Researcher: The target is an ImmA/IrrE family metallo-endopeptidase from Lacticaseibacillus: MIDPKDDVPRTAQEWAFFMKFRYGTADPWKLVEILDIDLMWSNALGKDKLGRTGFLPDDKPFIILSSAIRDSPLRTRVLAHELGHAVMQNGVAAYYRTADHGYSKSEQQAESFCLTLLTELYNEETGHLPETIGDLQTMYGI

The starting design is an 86-residue minibinder: MKKELLKMTREELVELIKELAKEEAKKYGDDWEDYSYYIIARVKAKILGEIYIDEEGIILYPAGITSDEVFEVAKEALEELKEEQQ

This is the structural model for those sequences.
Amino acid sequence: MIDPKDDVPRTAQEWAFFMKFRYGTADPWKLVEILDIDLMWSNALGKDKLGRTGFLPDDKPFIILSSAIRDSPLRTRVLAHELGHAVMQNGVAAYYRTADHGYSKSEQQAESFCLTLLTELYNEETGHLPETIGDLQTMYGI
Amino acid sequence: MKKELLKMTREELVELIKELAKEEAKKYGDDWEDYSYYIIARVKAKILGEIYIDEEGIILYPAGITSDEVFEVAKEALEELKEEQQ
């Protein structure tokens, strides 16, 4: 078991709830500002890619969103997914992962973070939990 | 264990949340108050981390509990622990 004094959120769901409690909101647009994560828009991500997370040499994360989704409800969902990468793949979080370098595992974690965070955001924005997955699809394009 | 969450009454769930919060806090010894964000986030993940969707697309919540309610119950348990340690 990991020593509690070295402890950070370990699962995607823990990270999403931690964001809400620590920073007071589940809104990924506000969280990127609070966390000082650079956000950019681009036509150049490739035809199948709606978002990307990268890290500068000083480990500062940045997020790029496809210009194609600028006016789509998907913009918030894609940002939440990329925010998951930004917060879970920095040095301390990566230390607690024992799995291989795996895009599919990293993507599963980002999707879990995204779903958990947007469920919290839905409650934050509407005053009640989503009753169906369709509620999240309508609001955020899940 | 996760199927058991959906079968719990609200009273059983509240008691579980309190137990989890106190158990998690005790791992930090005397310094646990400095780690309250981690403690509560971990408890919430154990209760609400899995999102259950039935074949109709309905999202199932243990005893209908919300994130705010889990927070308030866990916070209350931590206050009880603090009083017990004084």
């Amino acid at each position: 078991m990991i020593d509690p004094k070295d402890d950070v959120p370990r699962t995607a769901q823990e990270w999403a709830f931690f964001m809400k409690f620590r920073y007071g909101t589940a809104d990924p647009w506000k969280l990127v500002e609070i966390l000082d994560i650079d956000l950019m828009w681009s036509n150049a991500l490739g035809k199948d890619k709606l978002g990307r997370t990268g890290f500068l040499p000083d480990d500062k994360p940045f997020i790029i969103l496809s210009s194609a989704i600028r006016d789509s409800p998907l913009r918030t969902r894609v940002l939440a997914h990329e925010l998951g990468h930004a917060v879970m793949q920095n040095g301390v979080a990566a230390y607690y992962r024992t799995a291989d370098h795996g895009y599919s595992k990293s993507e599963q974690q980002a999707e879990s973070f995204c779903l958990t965070l947007l469920t919290e955001l839905y409650n934050e924005e509407t005053g009640h939990l989503p009753e169906t997955i369709g509620d999240l699809q309508t609001m955020y394009g899940i | 264990m996760k199927k058991e969450l959906l079968k719990m009454t609200r009273e059983e769930l509240v008691e579980l949340i309190k137990e989890l919060a106190k158990e998690e806090a005790k791992k930090y010894g005397d310094d646990w108050e400095d780690y309250s964000y981690y403690i509560i986030a971990r408890v919430k993940a154990k209760i609400l981390g899995e999102i259950y969707i039935d074949e109709e697309g309905i999202i199932l919540y243990p005893a209908g509990i919300t994130s705010d309610e889990v927070f308030e119950v866990a916070k209350e348990a931590l206050e009880e622990l603090k009083e017990e340690q004084q």

Where do they meet?

Modeller: Binder helix 3 lies against a target helix bearing E14, F17, F18 and F21, while the following binder loop runs along target residues L129 to I133. All structures and outcomes here are computed rather than measured.

Researcher: If the I51A+I59L mutant were built, would it bind better than the start?

Modeller: Probably not; it is predicted to fall far short. In the binder loop, shortening I51 removes its contact with target L115. Leucine at 59 keeps the backbone hydrogen bond to target E131 but loses I133. Either loss of hydrophobic packing could matter.

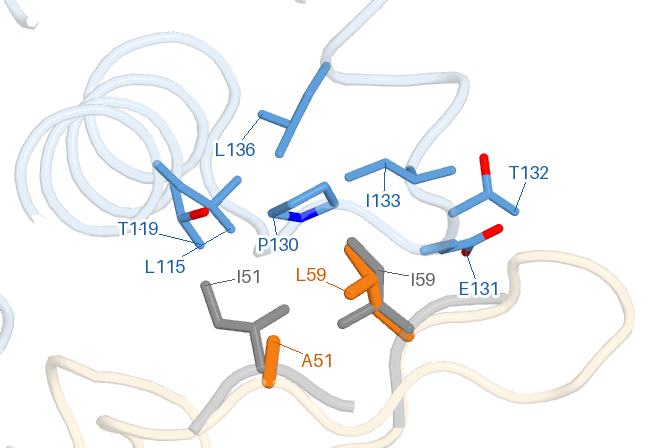
I51A+I59L, with old side chains gray, new ones orange, and target residues, including L115 and I133, blue. Here and below, any dashes link polar atoms that lie close in one sampled model; only those that persist from model to model count as bonds in the text.

Researcher: Would A41G+I58E be worth keeping?

Modeller: No, predicted binding declines sharply. In helix 3, alanine's methyl rests on target F17 and F18, whereas glycine only grazes F17 and F21 and may loosen the helix. Loop position 58 skims the target either way.

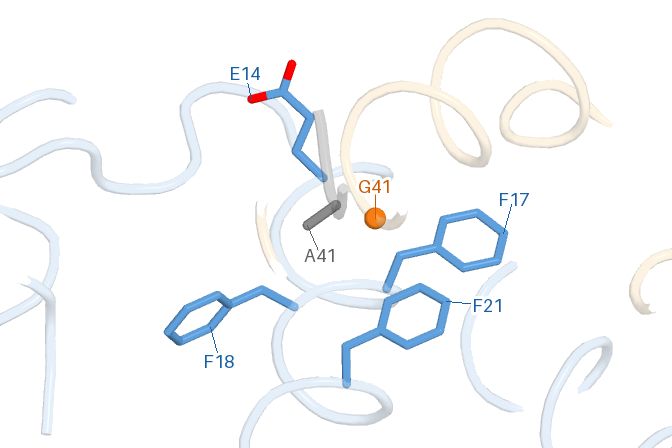
A41G beside target F17, F18 and F21.

Researcher: Good or bad for binding: R42M+Y61T?

Modeller: Very bad, as modelled. Methionine in helix 3 still touches target E14 but lacks arginine's salt bridge to it and hydrogen bond to the target's V8 backbone. In the loop, threonine loses tyrosine's hold on target L129 and P130.

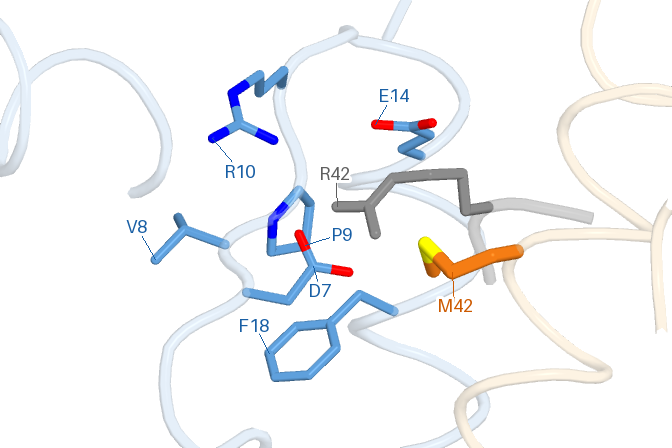
R42M near target V8, R10 and E14.

Researcher: Does E24K+A45R cost us any binding?

Modeller: Yes, a large loss is predicted, and the mutant cannot be placed reliably. E24, in binder helix 2, has no stable contact to lose. A45, in helix 3, nestles against target Q13, E14 and F17, where arginine may not fit.

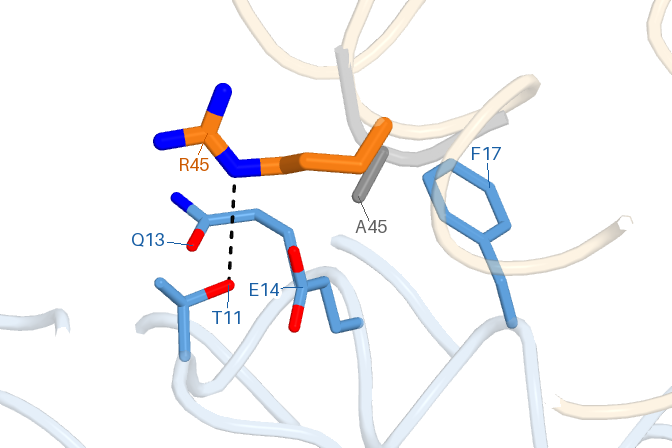
A45R with target Q13, E14 and F17.

Researcher: After A41N, how well does it bind?

Modeller: Probably less well than before. Asparagine hydrogen-bonds to the backbone of target E14 but leaves F18, and binder Y37 and I40 lose packing too. The new bond apparently cannot repay that disturbance.

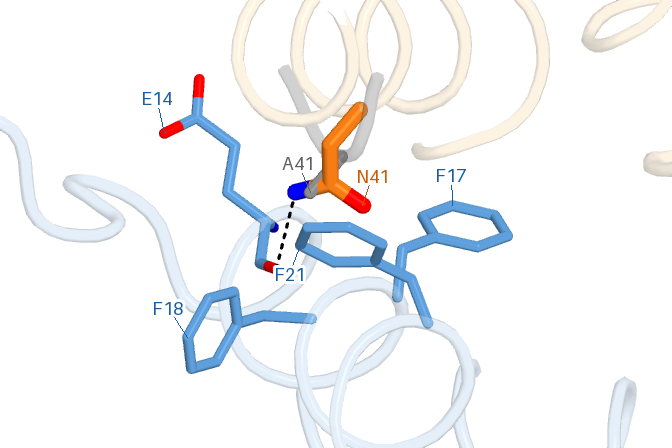
A41N beside target E14, F17 and F18.

Researcher: Would a K27E+A63G mutant beat the running best?

Modeller: Most likely, yes, by a wide predicted margin, so both mutations carry forward. K27, in helix 2, brushes target M1; glutamate there has no lasting contact, nor does loop position 63 before or after. Binder A41 gains target F21, and binder Y61 settles against target P130, but these contacts hardly explain so large a gain.

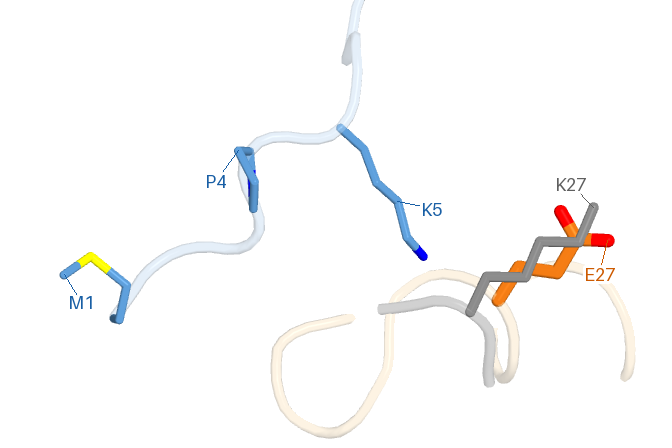
K27E with target M1, P4 and K5.

Researcher: Would A41I be worth adding to that?

Modeller: No, expected binding drops steeply. Isoleucine trades target F17 for E14, while binder I40 and K44 both lose target F21. The branched side chain may prop the helices apart.

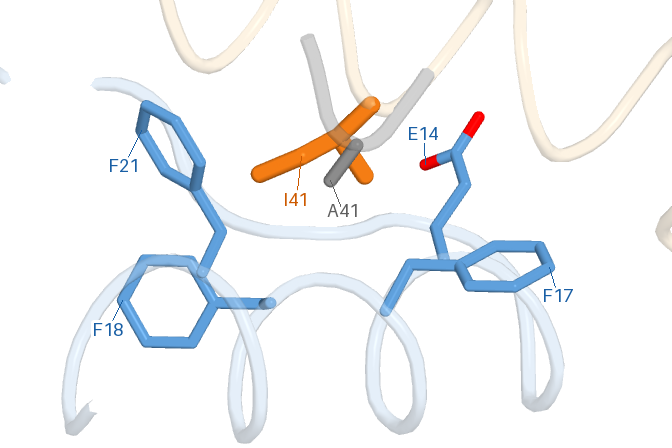
A41I among target E14, F17, F18 and F21.

Researcher: Is E27Y+A45E good or bad for binding?

Modeller: Very bad, by prediction. Tyrosine at 27 just reaches target V8. Glutamate keeps alanine's partners and adds a hydrogen bond to target T11, but binder Y38 comes off target V8 and P9. A long, charged residue at 45 may shift the helix, though neither mutation is isolated.

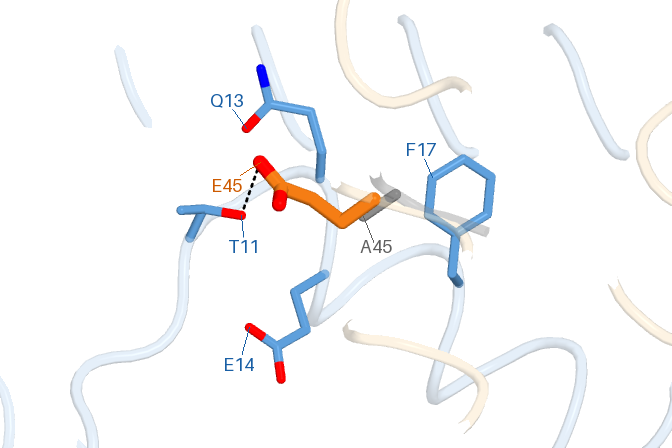
A45E near target T11, Q13, E14 and F17.

Researcher: Is there a binding cost to A41K+G57N?

Modeller: Yes, a heavy predicted one, with no dependable structure to interpret. Lysine would bring length and charge where alanine meets the target's phenylalanines. Binder G57 bonds backbone to backbone with target I133, perhaps in a loop shape that asparagine disfavors.

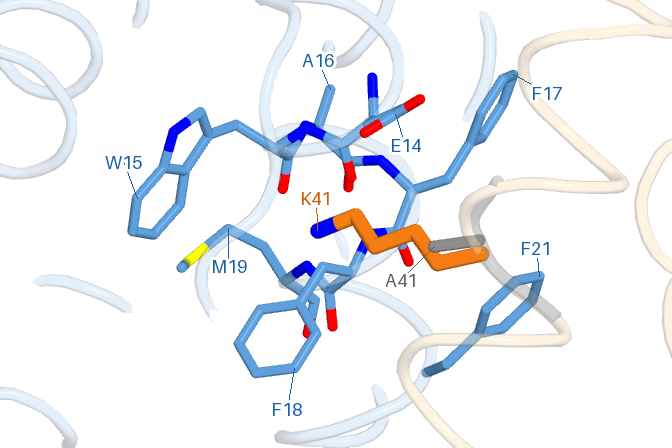
A41K laid onto the earlier design's pose, near target F17, F18 and F21.

Researcher: How well does it bind after A41T?

Modeller: Much less well, the prediction says. Threonine keeps target F18 and picks up E14 but loses F17 and F21, and binder Y37 and Y38 shed contacts. Even modest branching seems unwelcome here.

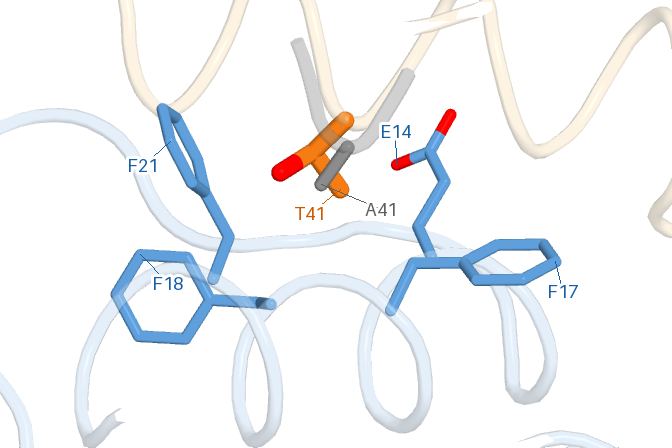
A41T facing target E14, F17, F18 and F21.

Researcher: Assuming D31Y+Y61L were built, would it outbind the running best?

Modeller: Probably not; it is expected to trail far behind. Loop position 31 holds no target residue in either design. Leucine at 61 still meets target L129 but loses both the packing and the hydrogen bond at P130, suggesting that hydrophobicity alone is insufficient there.

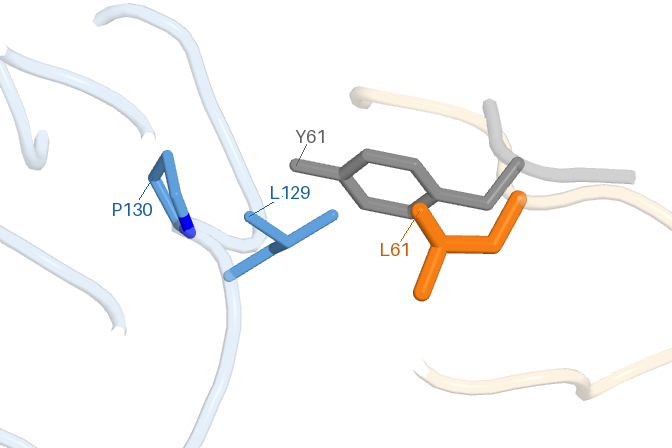
Y61L beside target L129 and P130.

Researcher: If Y35E+I58L were adopted, would it be worth keeping?

Modeller: No, modelled binding declines. Y35, in helix 3, leans on target D7; glutamate loses that contact, possibly through repulsion between the acids. Binder position 58 still only grazes target E131 and T132.

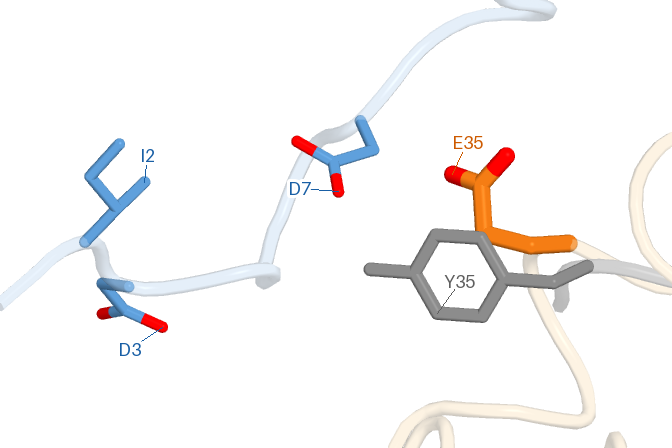
Y35E with target I2, D3 and D7.

Researcher: Good or bad for binding: K44F?

Modeller: Neither, as computed, so it is not kept. Phenylalanine in helix 3 covers target F17 and F21 as lysine does, without the salt bridge to target E120. Binder S67 gains a hydrogen bond to target K20, while binder A41 loses target F21. The changes may cancel.

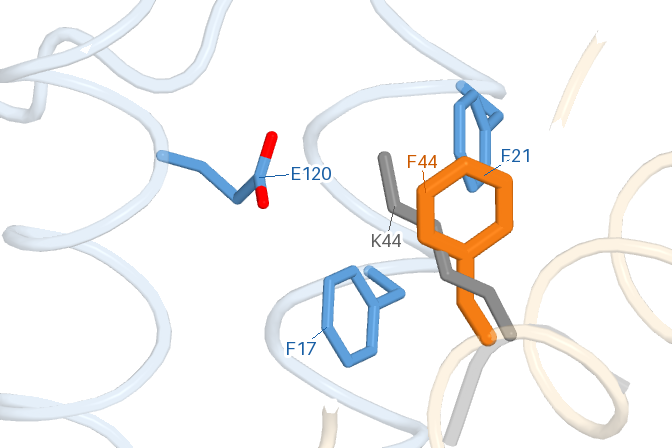
K44F near target F17, F21 and E120.

Researcher: Does I40V+A41E cost us anything?

Modeller: Yes, predicted binding weakens. The shorter valine in helix 3 no longer reaches target F21, and glutamate loses target F17. Contacts form elsewhere, including a salt bridge from binder E24 to target R10, but a carboxylate probably suits this aromatic patch poorly.

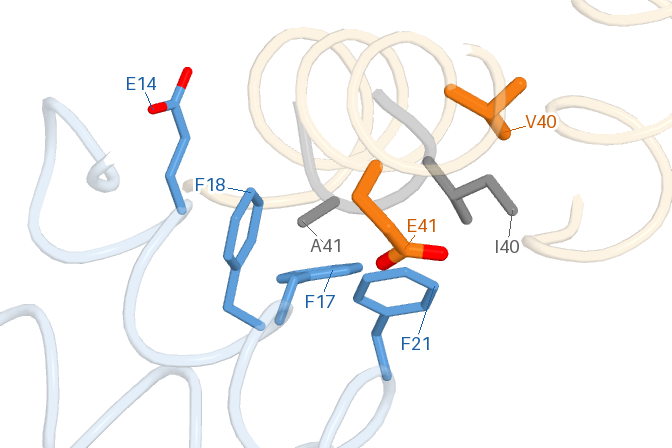
I40V+A41E beside target F17, F18 and F21.

Researcher: After Y28F+Y61H, how well does it bind?

Modeller: Probably about as well as before, so the running best stands. Position 28, in helix 2, has no consistent target contact either way. Histidine keeps target L129 and the hydrogen bond to the P130 backbone, so another ring that donates a hydrogen bond seems acceptable.

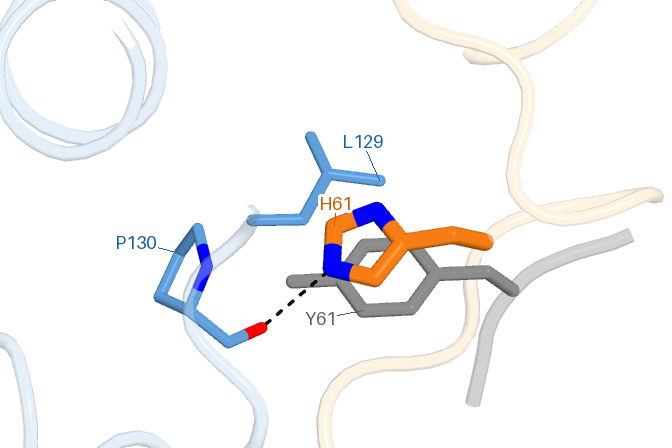
Y61H with target L129 and P130.

Researcher: Would a K44I mutant bind better than the running best?

Modeller: Most likely, yes; it is predicted to improve binding and carries forward. Isoleucine retains target F17 and F21 and gives up the E120 salt bridge. Binder S67 now touches target F17 and hydrogen-bonds to K20, although binder I40 and A41 lose target F21. Since phenylalanine only breaks even, compact shape may matter alongside hydrophobicity.

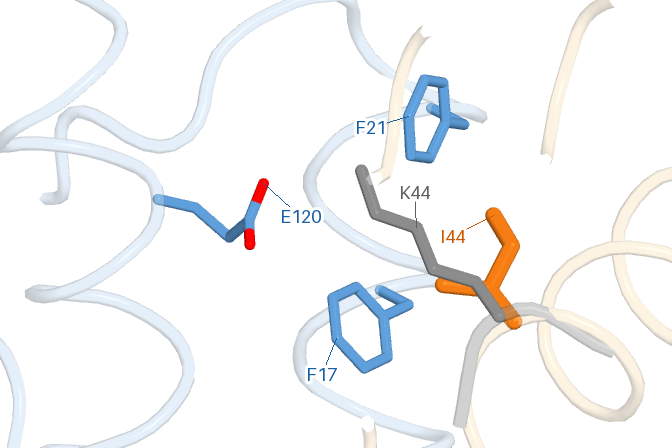
K44I near target F17, F21 and E120.

Researcher: Would D68V be worth adopting?

Modeller: No, computed binding declines. Aspartate, in helix 4, pairs its charge with target K20 and rests on F21; valine meets target N123 instead. Neighboring binder S67 also loses target F17 and K20, so the salt bridge may help seat this helix.

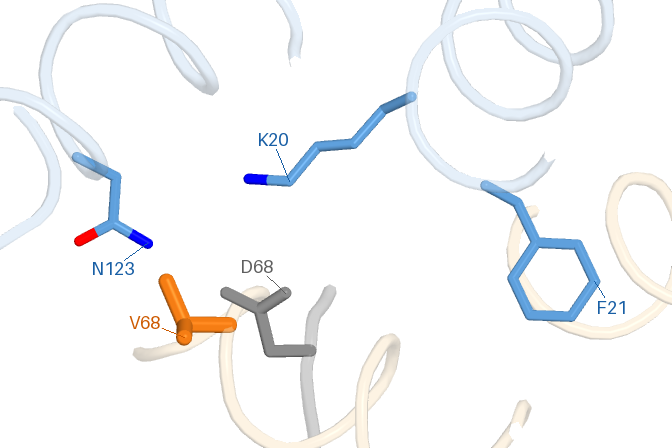
D68V with target K20, F21 and N123.

Researcher: Which design is best overall?

Modeller: K27E+A63G+K44I, which has a confidently modelled interface and is predicted to bind far better than the start: MKKELLKMTREELVELIKELAKEEAKEYGDDWEDYSYYIIARVIAKILGEIYIDEEGIILYPGGITSDEVFEVAKEALEELKEEQQ

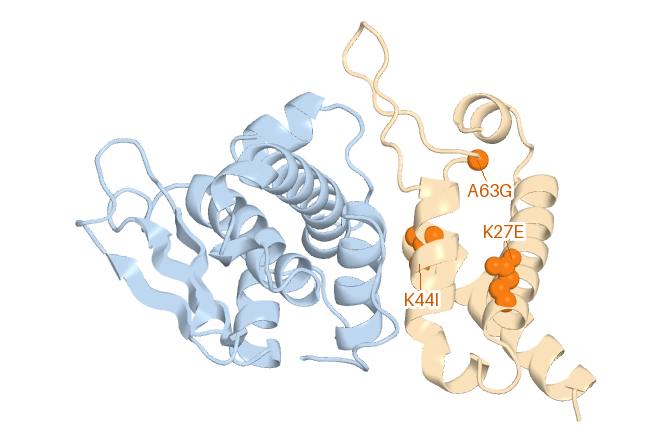
The final complex, target pale blue and binder pale orange, with side chains that differ from the start as orange spheres.

Researcher: What does this target want from a binder?

Modeller: The predictions favor close packing over target F17, F18 and F21, with alanine at binder positions 41 and 45, a compact hydrophobic side chain at 44, and the binder's Y37 and Y38 rings alongside. Around that core, they favor keeping binder R42 and D68 paired with target E14 and K20, and binder Y35 against target D7.

In the binder loop, they favor isoleucines at 51 and 59, backbone hydrogen bonds at 57 and 59, and a hydrogen-bonding ring at 61, though that evidence comes from paired mutations. Binder E27 and G63 are favored together, for unclear reasons. Above all, the predictions argue against adding bulk or charge at binder positions 41 and 45, even when it brings a new hydrogen bond.